# Comparing antibody variants against a plant MATH domain

The target is the MATH domain of At2g42470, a MATH domain and coiled-coil domain-containing protein from Arabidopsis thaliana. The site spans several strands and their neighbouring loops and helices, and the binder is an antibody Fv. All structures and binding outcomes here come from computation, not measurement.

Target: QTSFTFEIDNFLEKGDAISPIFISGGCEWFIRVWQIEDHLAVTLSVPNLESLRYGWERRTKYSFIVLNQSGRELERTFEVEGLFCTELLEWCHPKVMPTNKLQEVCLENNKLIIEVQV

Starting Fv: VH: QVQLVESGGGVVRPGRSLRLSCAASGFTFSNYDMNWVRQAPGKGLEWVAYILRGQLFTYYRDSVKGRFTISRDDSKNTLYLQMNSLRTEDTAVYYCARDGFSRKKGSKYKQGMDVWGLGTTVTVSS VL: DIVMTQSPLSLSVTPGEPASISCRSSQSLDFQYGPVFLDWYLQKPGHSPQLLIYLVSKRASGVPDRFSGSGSGTEYTLKISRVEAEDVGVYYCMQKGFARITFGQGTKLEIK

Predicted complex (target, then binder):
């Protein structure tokens, strides 16, 4: 299991953000962090503009954590298991943090910090 | 003003190729996910392909997978659809469409395809 | 694939009267941990489609409040509280699930 931390400046102005590619379990991943309805949502994706072999698949456990600048956990999703394959390369957690709490976090430090455990 | 303009349509025989272009203006193209949607004569809308900003991710409807390639050139503010091995059932008006955002209470929220072009016509016939 | 089935396929409405269009998905759109991306689009005669409703119930900018969307699971509805002449066209629901984007077959709305 690998932990990757993504820091986003000015998230409320941006509305969404895409992380750099990171490696876990021999696979490339990225996350998309965005607002949907009245919650912060995070999507875990496999990039697919590089060739993936026919029949590629991976069953992966993942969770998301919102941190403050001192590393204190503010929200944590349950660990879930997703099947990723060439036909389905992303999974979304639509309710990581309520928007009102997100606004407080972002205004205080003008940063949003997301850790993904894959 | 926010605008999408498709081009590259035409009449071709089955088995040939065409490349469609969609020129974007009036917004920062590189910040938006993009779609191709088609409409056969007298028929409904049919999604064709999607590309994430940053070009990390594409999706296709099953009937075009392996034949069509969506791509983008952010330096030229242009979306492309390379259509190979064309079939008569690919005959349609092809629209490009932008996945948009709305702004509420100082925040930017995902919404649907908020800007569409006027379409370009592709006719595949013998 | 998720099949979106609209009913009715054609609708003739007296001006000022309400209209309701339903959209049924072949499987629940609440599935798993993804958001429910269910949109409604209107294509007026001779025009490109336009977004009316996104995320099941949110009106796009400039859309009159006589339009409303609702639903969950496999059943979704677009309602027009008072139909006006400018509402003529074909209405489409659309789902945007994991890599699978599908439209309903369309509902043509006409004025009696």
């Amino acid at each position: 299991q690998t932990s990757f931390t993504f820091e986003i400046d000015n998230f409320l102005e941006k509305g969404d953000a895409i992380s750099p590619i990171f490696i876990s379990g021999g696979c490339e991943w990225f996350i998309r962090v965005w607002q949907i309805e009245d919650h912060l949502a995070v999507t875990l994706s496999v990039p697919n503009l590089e060739s993936l072999r026919y029949g590629w698949e991976r069953r992966t456990k993942y969770s998301f954590i919102v941190l403050n600048q001192s590393g204190r956990e503010l929200e944590r999703t349950f660990e879930v298991e997703g099947l990723f394959c060439t036909e389905l390369l992303e999974w979304c957690h639509p309710k990581v943090m309520p928007t009102n709490k997100l606004q407080e976090v972002c205004l205080e430090n003008n940063k949003l910090i997301i850790e993904v455990q894959v | 003003q926010v605008q999408l303009v498709e081009s590259g349509g035409g009449v071709v025989r089955p088995g040939r190729s065409l490349r469609l272009s969609c020129a974007a203006s009036g917004f920062t193209f590189s910040n938006y996910d993009m779609n191709w949607v088609r409409q056969a004569p007298g028929k409904g809308l049919e999604w064709v392909a999607y590309i994430l900003r940053g070009q990390l991710f594409t999706y296709y409807r099953d009937s075009v997978k392996g034949r069509f390639t969506i791509s983008r050139d952010d330096s030229k503010n242009t979306l492309y659809l390379q259509m190979n091995s064309l079939r008569t059932e690919d005959t349609a008006v092809y629209y490009c469409a932008r996945d948009g955002f709305s702004r509420k209470k100082g925040s930017k929220y995902k919404q649907g395809m908020d800007v569409w072009g006027l379409g370009t016509t592709v006719t595949v016939s013998s | 694939d998720i099949v979106m089935t609209q009913s009715p396929l054609s609708l003739s409405v007296t001006p000022g009267e309400p209209a309701s269009i339903s959209c049924r998905s072949s499987q629940s759109l609440d599935f798993q941990y993804g958001p429910v991306f269910l949109d409604w689009y209107l294509q007026k005669p001779g025009h490109s489609p336009q977004l009316l409703i996104y995320l099941v119930s949110k009106r796009a900018s400039g859309v009159p409040d006589r339009f409303s969307g609702s639903g969950s699971g496999t059943e979704y509805t677009l309602k027009i509280s008072r139909v006006e002449a400018e509402d003529v066209g074909v209405y489409y629901c659309m789902q945007k699930g994991f890599a699978r984007i599908t439209f309903g077959q369309g509902t043509k709305l006409e004025i009696k």

H: and L: mark the binder's heavy and light chains, and unprefixed residues are the target's. Numbering is sequential along each chain. Each candidate is made from and compared with the parent, the best design so far.

## Candidate 1

Is H:Y109T/L:Q32E/L:F98N/L:A99S predicted to give a stronger binder, a weaker binder or no change?

Essentially no change. In CDR-H3, threonine trades tyrosine's packing against Q35 and E37 for hydrogen bonds to their backbone. The three new light-chain residues only graze the target.

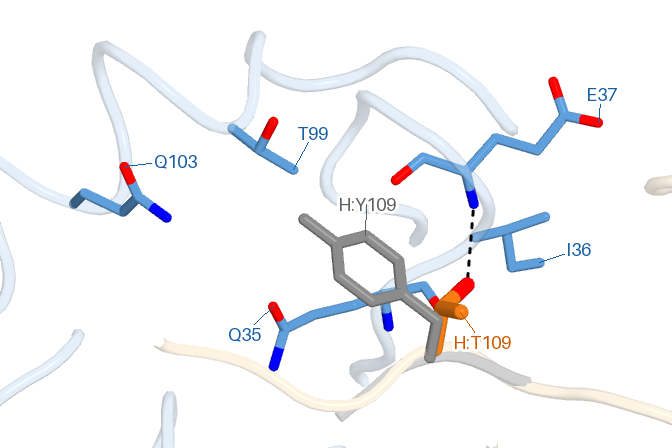
H:Y109T is shown with the old side chain gray, the new one orange and target residues, including Q35 and E37, blue. Throughout, dashed lines are the polar contacts of just the one model drawn; the text counts only contacts that most of the models share.

## Candidate 2

Would H:R53K/H:Q55I/H:K110Y/L:F98N be expected to make binding worse or better?

Far better, and this becomes the parent. In CDR-L3, L:N98 hydrogen-bonds to the backbone of T86, E87 and L89, a loop that phenylalanine only brushed. An amide suits exposed backbone, although the same mutation made no such bonds in candidate 1.

In CDR-H2, H:I55 gains hydrophobic contact with I18 and F30, while H:K53 keeps the salt bridge to D16 without arginine's closeness to the positive R32. H:Y110 preserves the contacts with W34 and Q35. No single mutation can take the credit.

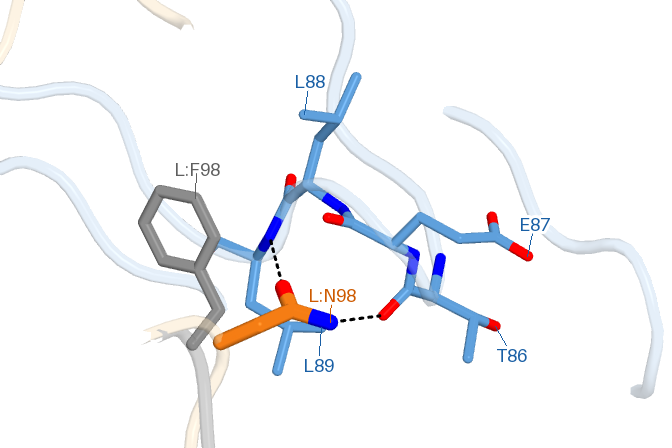
L:F98N is shown beside T86 to L89, with the old binder laid onto the new pose.

## Candidate 3

With L:G97F/L:A99S, is predicted binding increased, decreased or unchanged?

Slightly increased, and both mutations are carried forward. L:F97 rests against L88, where glycine made no lasting contact, while position L:99 stays at the fringe. Covering the leucine plausibly helps, though neither mutation is tested alone.

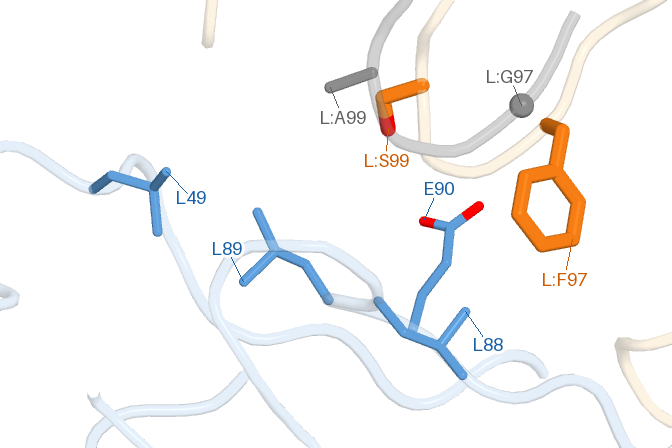
L:G97F/L:A99S is shown near L88, L89 and E90.

## Candidate 4

Where does the prediction place H:L56G: stronger binder, weaker binder or no change?

Slightly stronger, making it the new parent. Neither the parent's leucine nor the glycine holds a target contact at this CDR-H2 position. L:N98 gains contacts with E87 and L88, but nothing local explains the improvement.

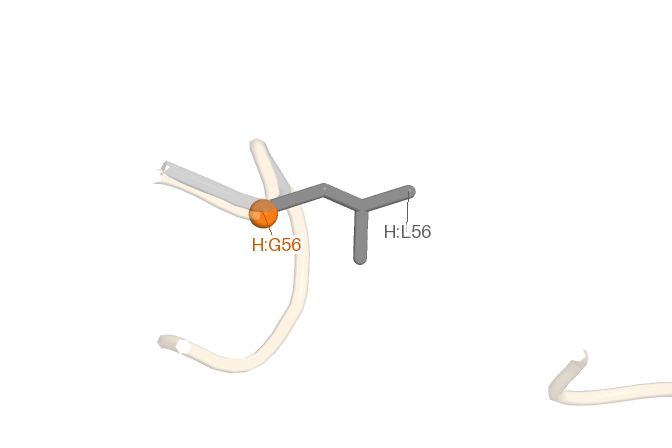
H:L56G is shown with no target residue near enough to draw.

## Candidate 5

Would L:Q32E make modelled binding worse or better?

Neither, so the parent stays. This CDR-L1 glutamine lies against W91 and glutamate loses that contact, which suggests it is dispensable.

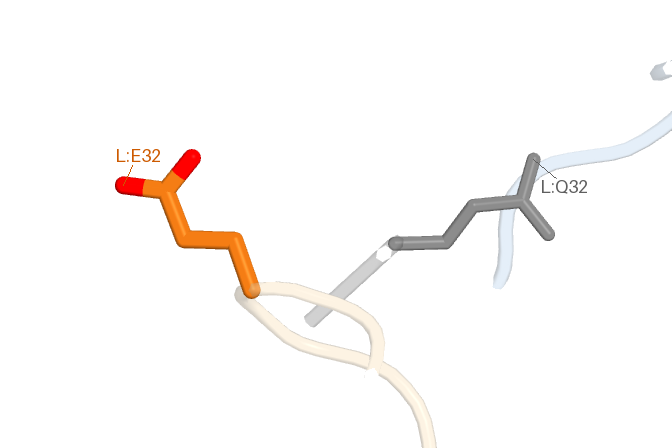
L:Q32E is shown with the old binder laid onto the new pose and no target residue in range.

## Candidate 6

Does H:I55Q/H:K105D/H:S107T/L:Q32E leave computed binding increased, decreased or unchanged?

About unchanged. H:Q55 leaves I18 and F30 for P20, and L:E32 loses W91. H:D105 keeps a backbone hydrogen bond to Q103 despite the charge reversal. H:T107 still bonds to Q35 and exchanges Q103 for L12, so gains may offset losses.

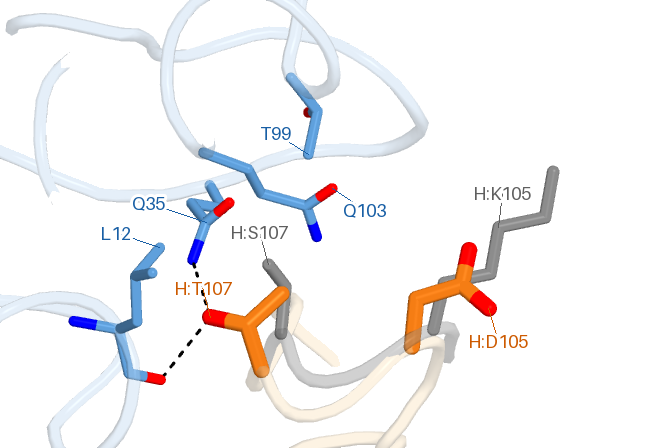
H:S107T/H:K105D is shown near L12, Q35 and Q103.

## Candidate 7

Should H:S107R/L:N98F be sorted as a predicted stronger binder, a weaker one or no change?

A far weaker one. L:F98 lies against L88 and E90 but cannot make asparagine's hydrogen bonds to the loop backbone. H:R107 reaches T99 but gives up serine's bonds to Q35 and Q103. Both losses may contribute.

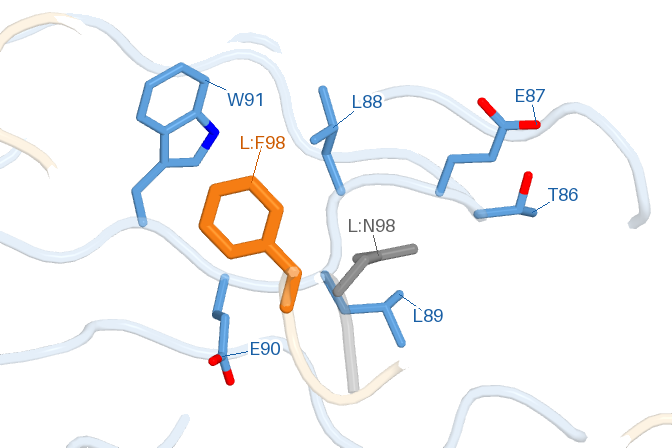
L:N98F is shown beside T86 to W91.

## Candidate 8

Is the Fv expected to bind worse or better with H:S107R/L:Q32E?

Worse. Arginine presses against T99 and bonds to Q103, but the bond to Q35 goes, as does the salt bridge from H:R103 to E13. L:Q32E again loses W91 but was neutral alone, which points to arginine, perhaps too long for serine's place.

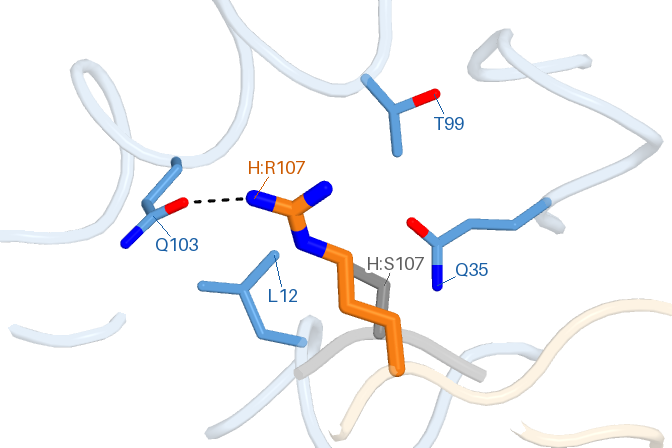
H:S107R is shown among L12, Q35, T99 and Q103.

## Candidate 9

Is predicted affinity increased, decreased or unchanged by L:N98S?

Decreased. Asparagine bonds to the backbone from T86 through L89, whereas serine bonds to that of L89 and E90. Polarity alone seems insufficient, since a short hydroxyl probably cannot span the loop as the amide does.

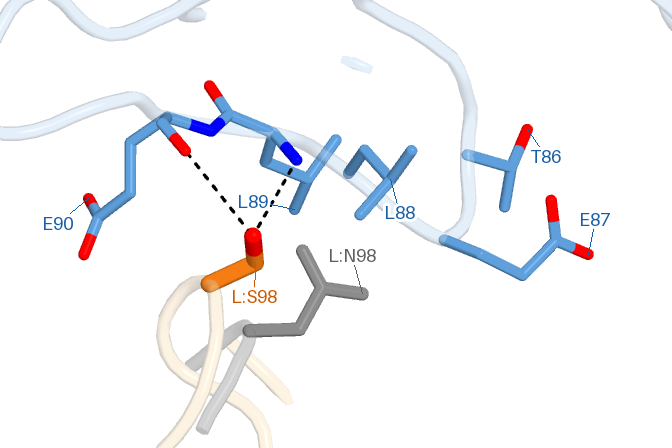
L:N98S is shown beside T86 to E90.

## Candidate 10

Does H:K53R/H:F57W/H:T58Y/L:G34L model as a stronger binder, a weaker binder or no change?

A much weaker binder. H:R53 keeps the D16 salt bridge but sits near the like-charged R32, and H:D33 now approaches the like-charged D16. H:W57 touches the same residues as phenylalanine, H:Y58 makes no steady contact, and L:L34 reaches W91. Repulsion or crowding around CDR-H2 could be responsible.

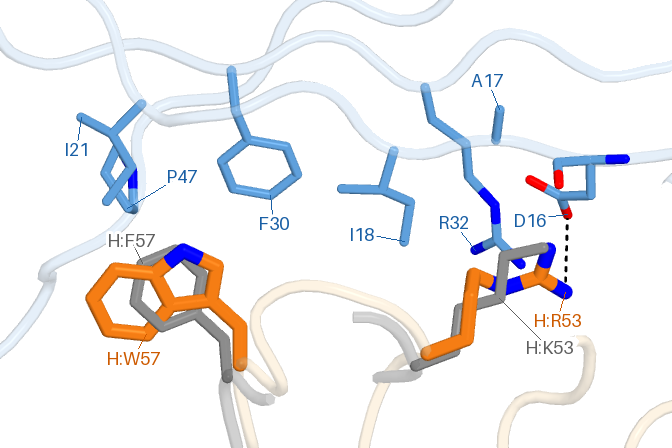
H:K53R/H:F57W is shown near D16, I21, F30 and R32.

## Candidate 11

Would predicted binding be worse or better after H:F101N/H:K105S/L:Q32M/L:G34F?

Neither worse nor better. H:N101 loses phenylalanine's packing against G15 and D16, and L:M32 only skims W91, while H:S105 retains the backbone bond to Q103. L:F34 settles onto E90, W91 and C92, possibly compensating.

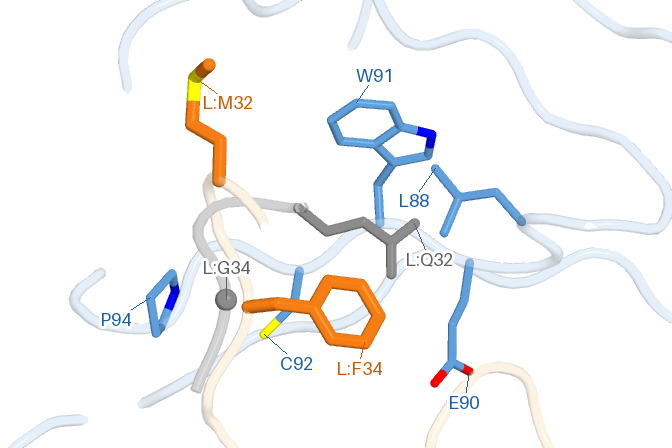
L:G34F/L:Q32M is shown near E90, W91 and C92.

## Candidate 12

Is computed binding increased, decreased or unchanged with H:F57V/L:Q32K?

Roughly unchanged. Valine keeps F30 but loses I21 and P47, and lysine takes over glutamine's contact with W91. A smaller hydrophobic residue appears adequate at H:57 in this combination.

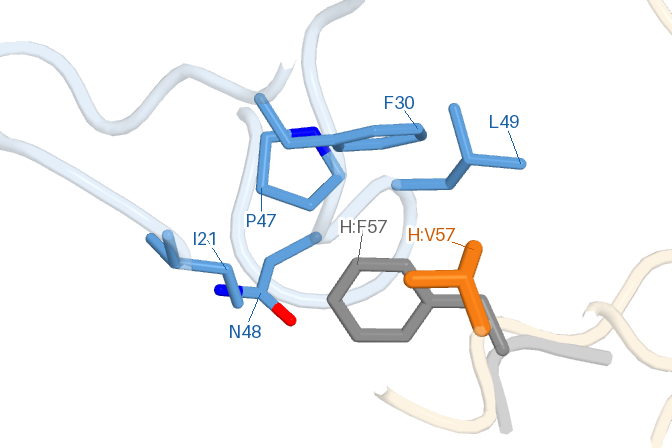
H:F57V is shown near I21, F30 and P47.

## Candidate 13

Stronger binder, weaker binder or no change: what is predicted for H:N31Y/H:F57L/H:Y109K/H:Y110T?

Weaker binder. H:T110 loses both the packing against W34 and the backbone pairing with Q35. H:K109 bonds to Q35 but gives up E37 and T99. H:Y31 trades a hydrogen bond for packing, and H:L57 loses I21. Removing the two CDR-H3 tyrosines is a likely cause, though not an isolated one.

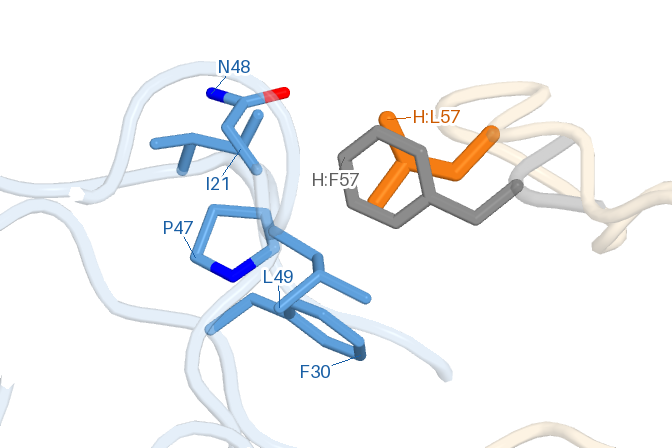
H:F57L is shown near I21, F30 and P47.

## Candidate 14

Would H:N31W be expected to worsen or improve binding?

Neither. This CDR-H1 asparagine hydrogen-bonds to the backbone of K14, whereas tryptophan leans on E13 and K14. The exchange seems about even.

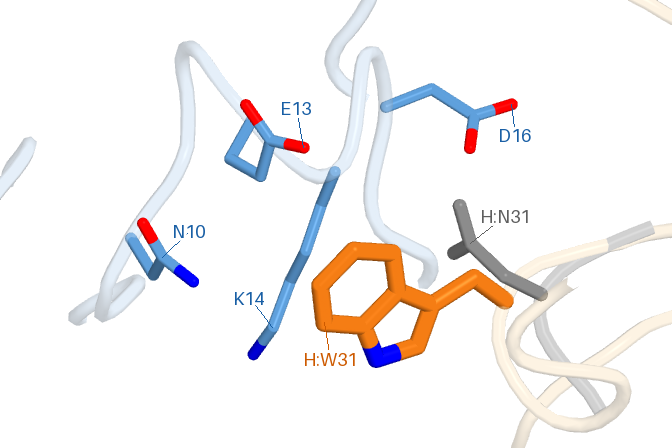
H:N31W is shown beside E13 and K14.

## Candidate 15

Does H:I55L/L:F31I/L:G34W/L:N98Y increase modelled binding, decrease it or leave it unchanged?

It is about unchanged. L:Y98 loses the backbone bonds but lies across L49, L88, L89 and E90, and L:W34 covers E90 to C92. H:L55 adds I21, while L:I31 shifts from L88 to W91. Broader packing may make up for the missing asparagine.

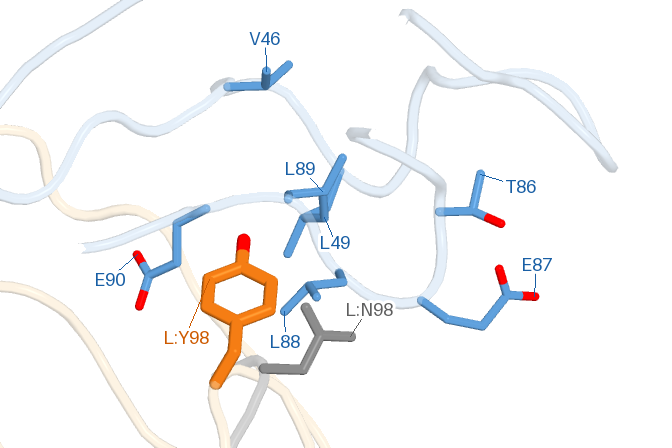
L:N98Y is shown near L49 and T86 to E90.

## Candidate 16

Is H:G54A/H:S107R/L:Q32E/L:S99F computed to be a stronger binder, a weaker binder or no different?

Weaker. H:R107 contacts L12, T99 and Q103 but again lacks the bond to Q35, and L:E32 loses W91. H:A54 grazes I18, and L:F99 sits more closely on L89 and E90. The result fits a cost from H:R107 without proving it.

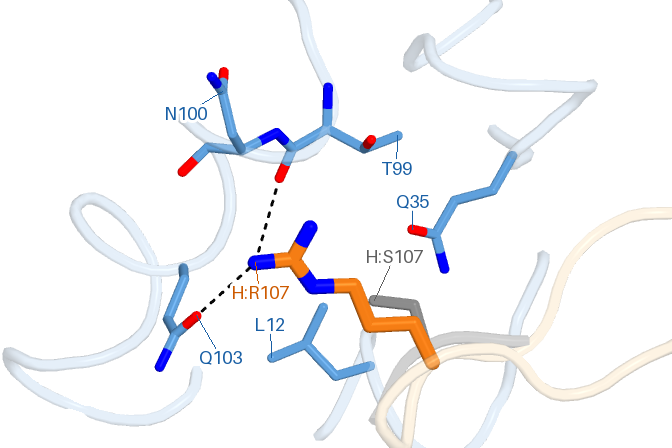
H:S107R is shown among L12, Q35, T99 and Q103.

## Candidate 17

In the prediction, does H:N31K/L:P35V make binding worse or better?

Worse. The CDR-L1 proline touches I36, C92 and P94, while valine keeps only I36 and may hold the loop less rigidly. H:K31 loses the bond to K14 without the replacement packing that tryptophan offered. Either mutation could matter.

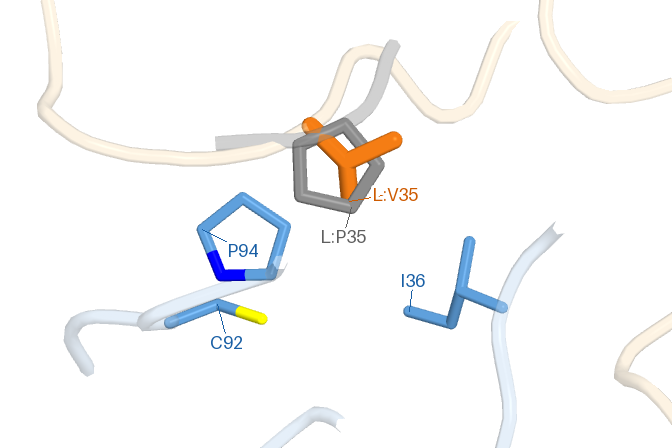
L:P35V is shown near I36, C92 and P94.

## Candidate 18

Is expected binding increased, decreased or unchanged by H:S107K/H:Y109A/L:P35Y/L:N98T?

Decreased. L:Y35 gains hydrogen bonds to H39 and the I36 backbone, and H:K107 forms a salt bridge with D38. However, serine's bonds to Q35 and Q103 disappear, H:A109 loses E37 and T99, and L:T98 loses the loop backbone. Together, the losses apparently outweigh the gains.

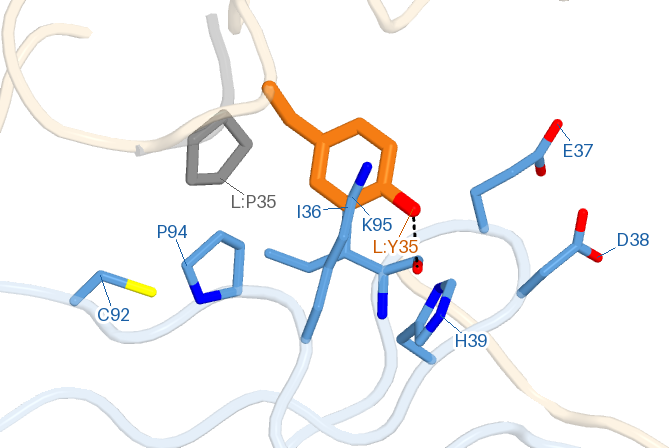
L:P35Y is shown near I36, E37, H39 and P94.

## What the target wants

The best design is candidate 4, which carries H:R53K/H:Q55I/H:L56G/H:K110Y/L:G97F/L:F98N/L:A99S and is predicted to bind far better than the start.

Its sequence: VH: QVQLVESGGGVVRPGRSLRLSCAASGFTFSNYDMNWVRQAPGKGLEWVAYILKGIGFTYYRDSVKGRFTISRDDSKNTLYLQMNSLRTEDTAVYYCARDGFSRKKGSKYYQGMDVWGLGTTVTVSS VL: DIVMTQSPLSLSVTPGEPASISCRSSQSLDFQYGPVFLDWYLQKPGHSPQLLIYLVSKRASGVPDRFSGSGSGTEYTLKISRVEAEDVGVYYCMQKFNSRITFGQGTKLEIK

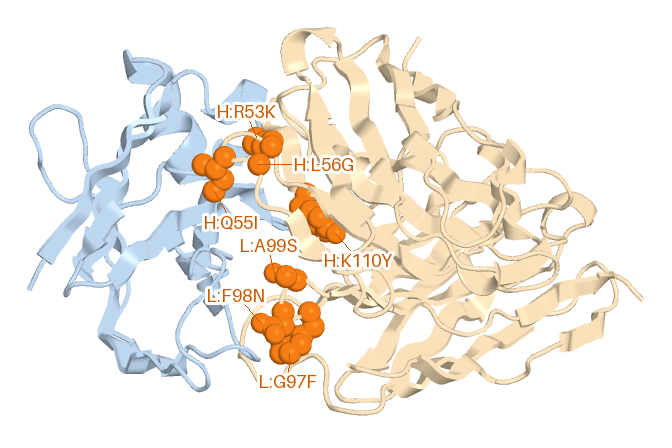
The whole complex is shown with the target pale blue, the binder pale orange and side chains that differ from the start as orange spheres.

In the light chain, the predictions favor asparagine at L:98 to bond with the T86 to L89 backbone, with L:F97 against L88 and L:P35 against I36, C92 and P94. In CDR-H3, they favor a small hydroxyl residue at H:107 near Q35, with tyrosines at H:109 and H:110 along W34 to E37. In CDR-H2, they favor lysine at H:53 beside D16 and hydrophobic side chains over I18 and F30, with some latitude at H:55 and H:57. Nearby, H:D33 pairs with R32.

The predictions argue against long, positive residues at H:107, against replacing L:N98 without added packing, and against combining H:R53 with bulkier CDR-H2 residues. Most of these preferences rest on grouped mutations, so they may depend on context.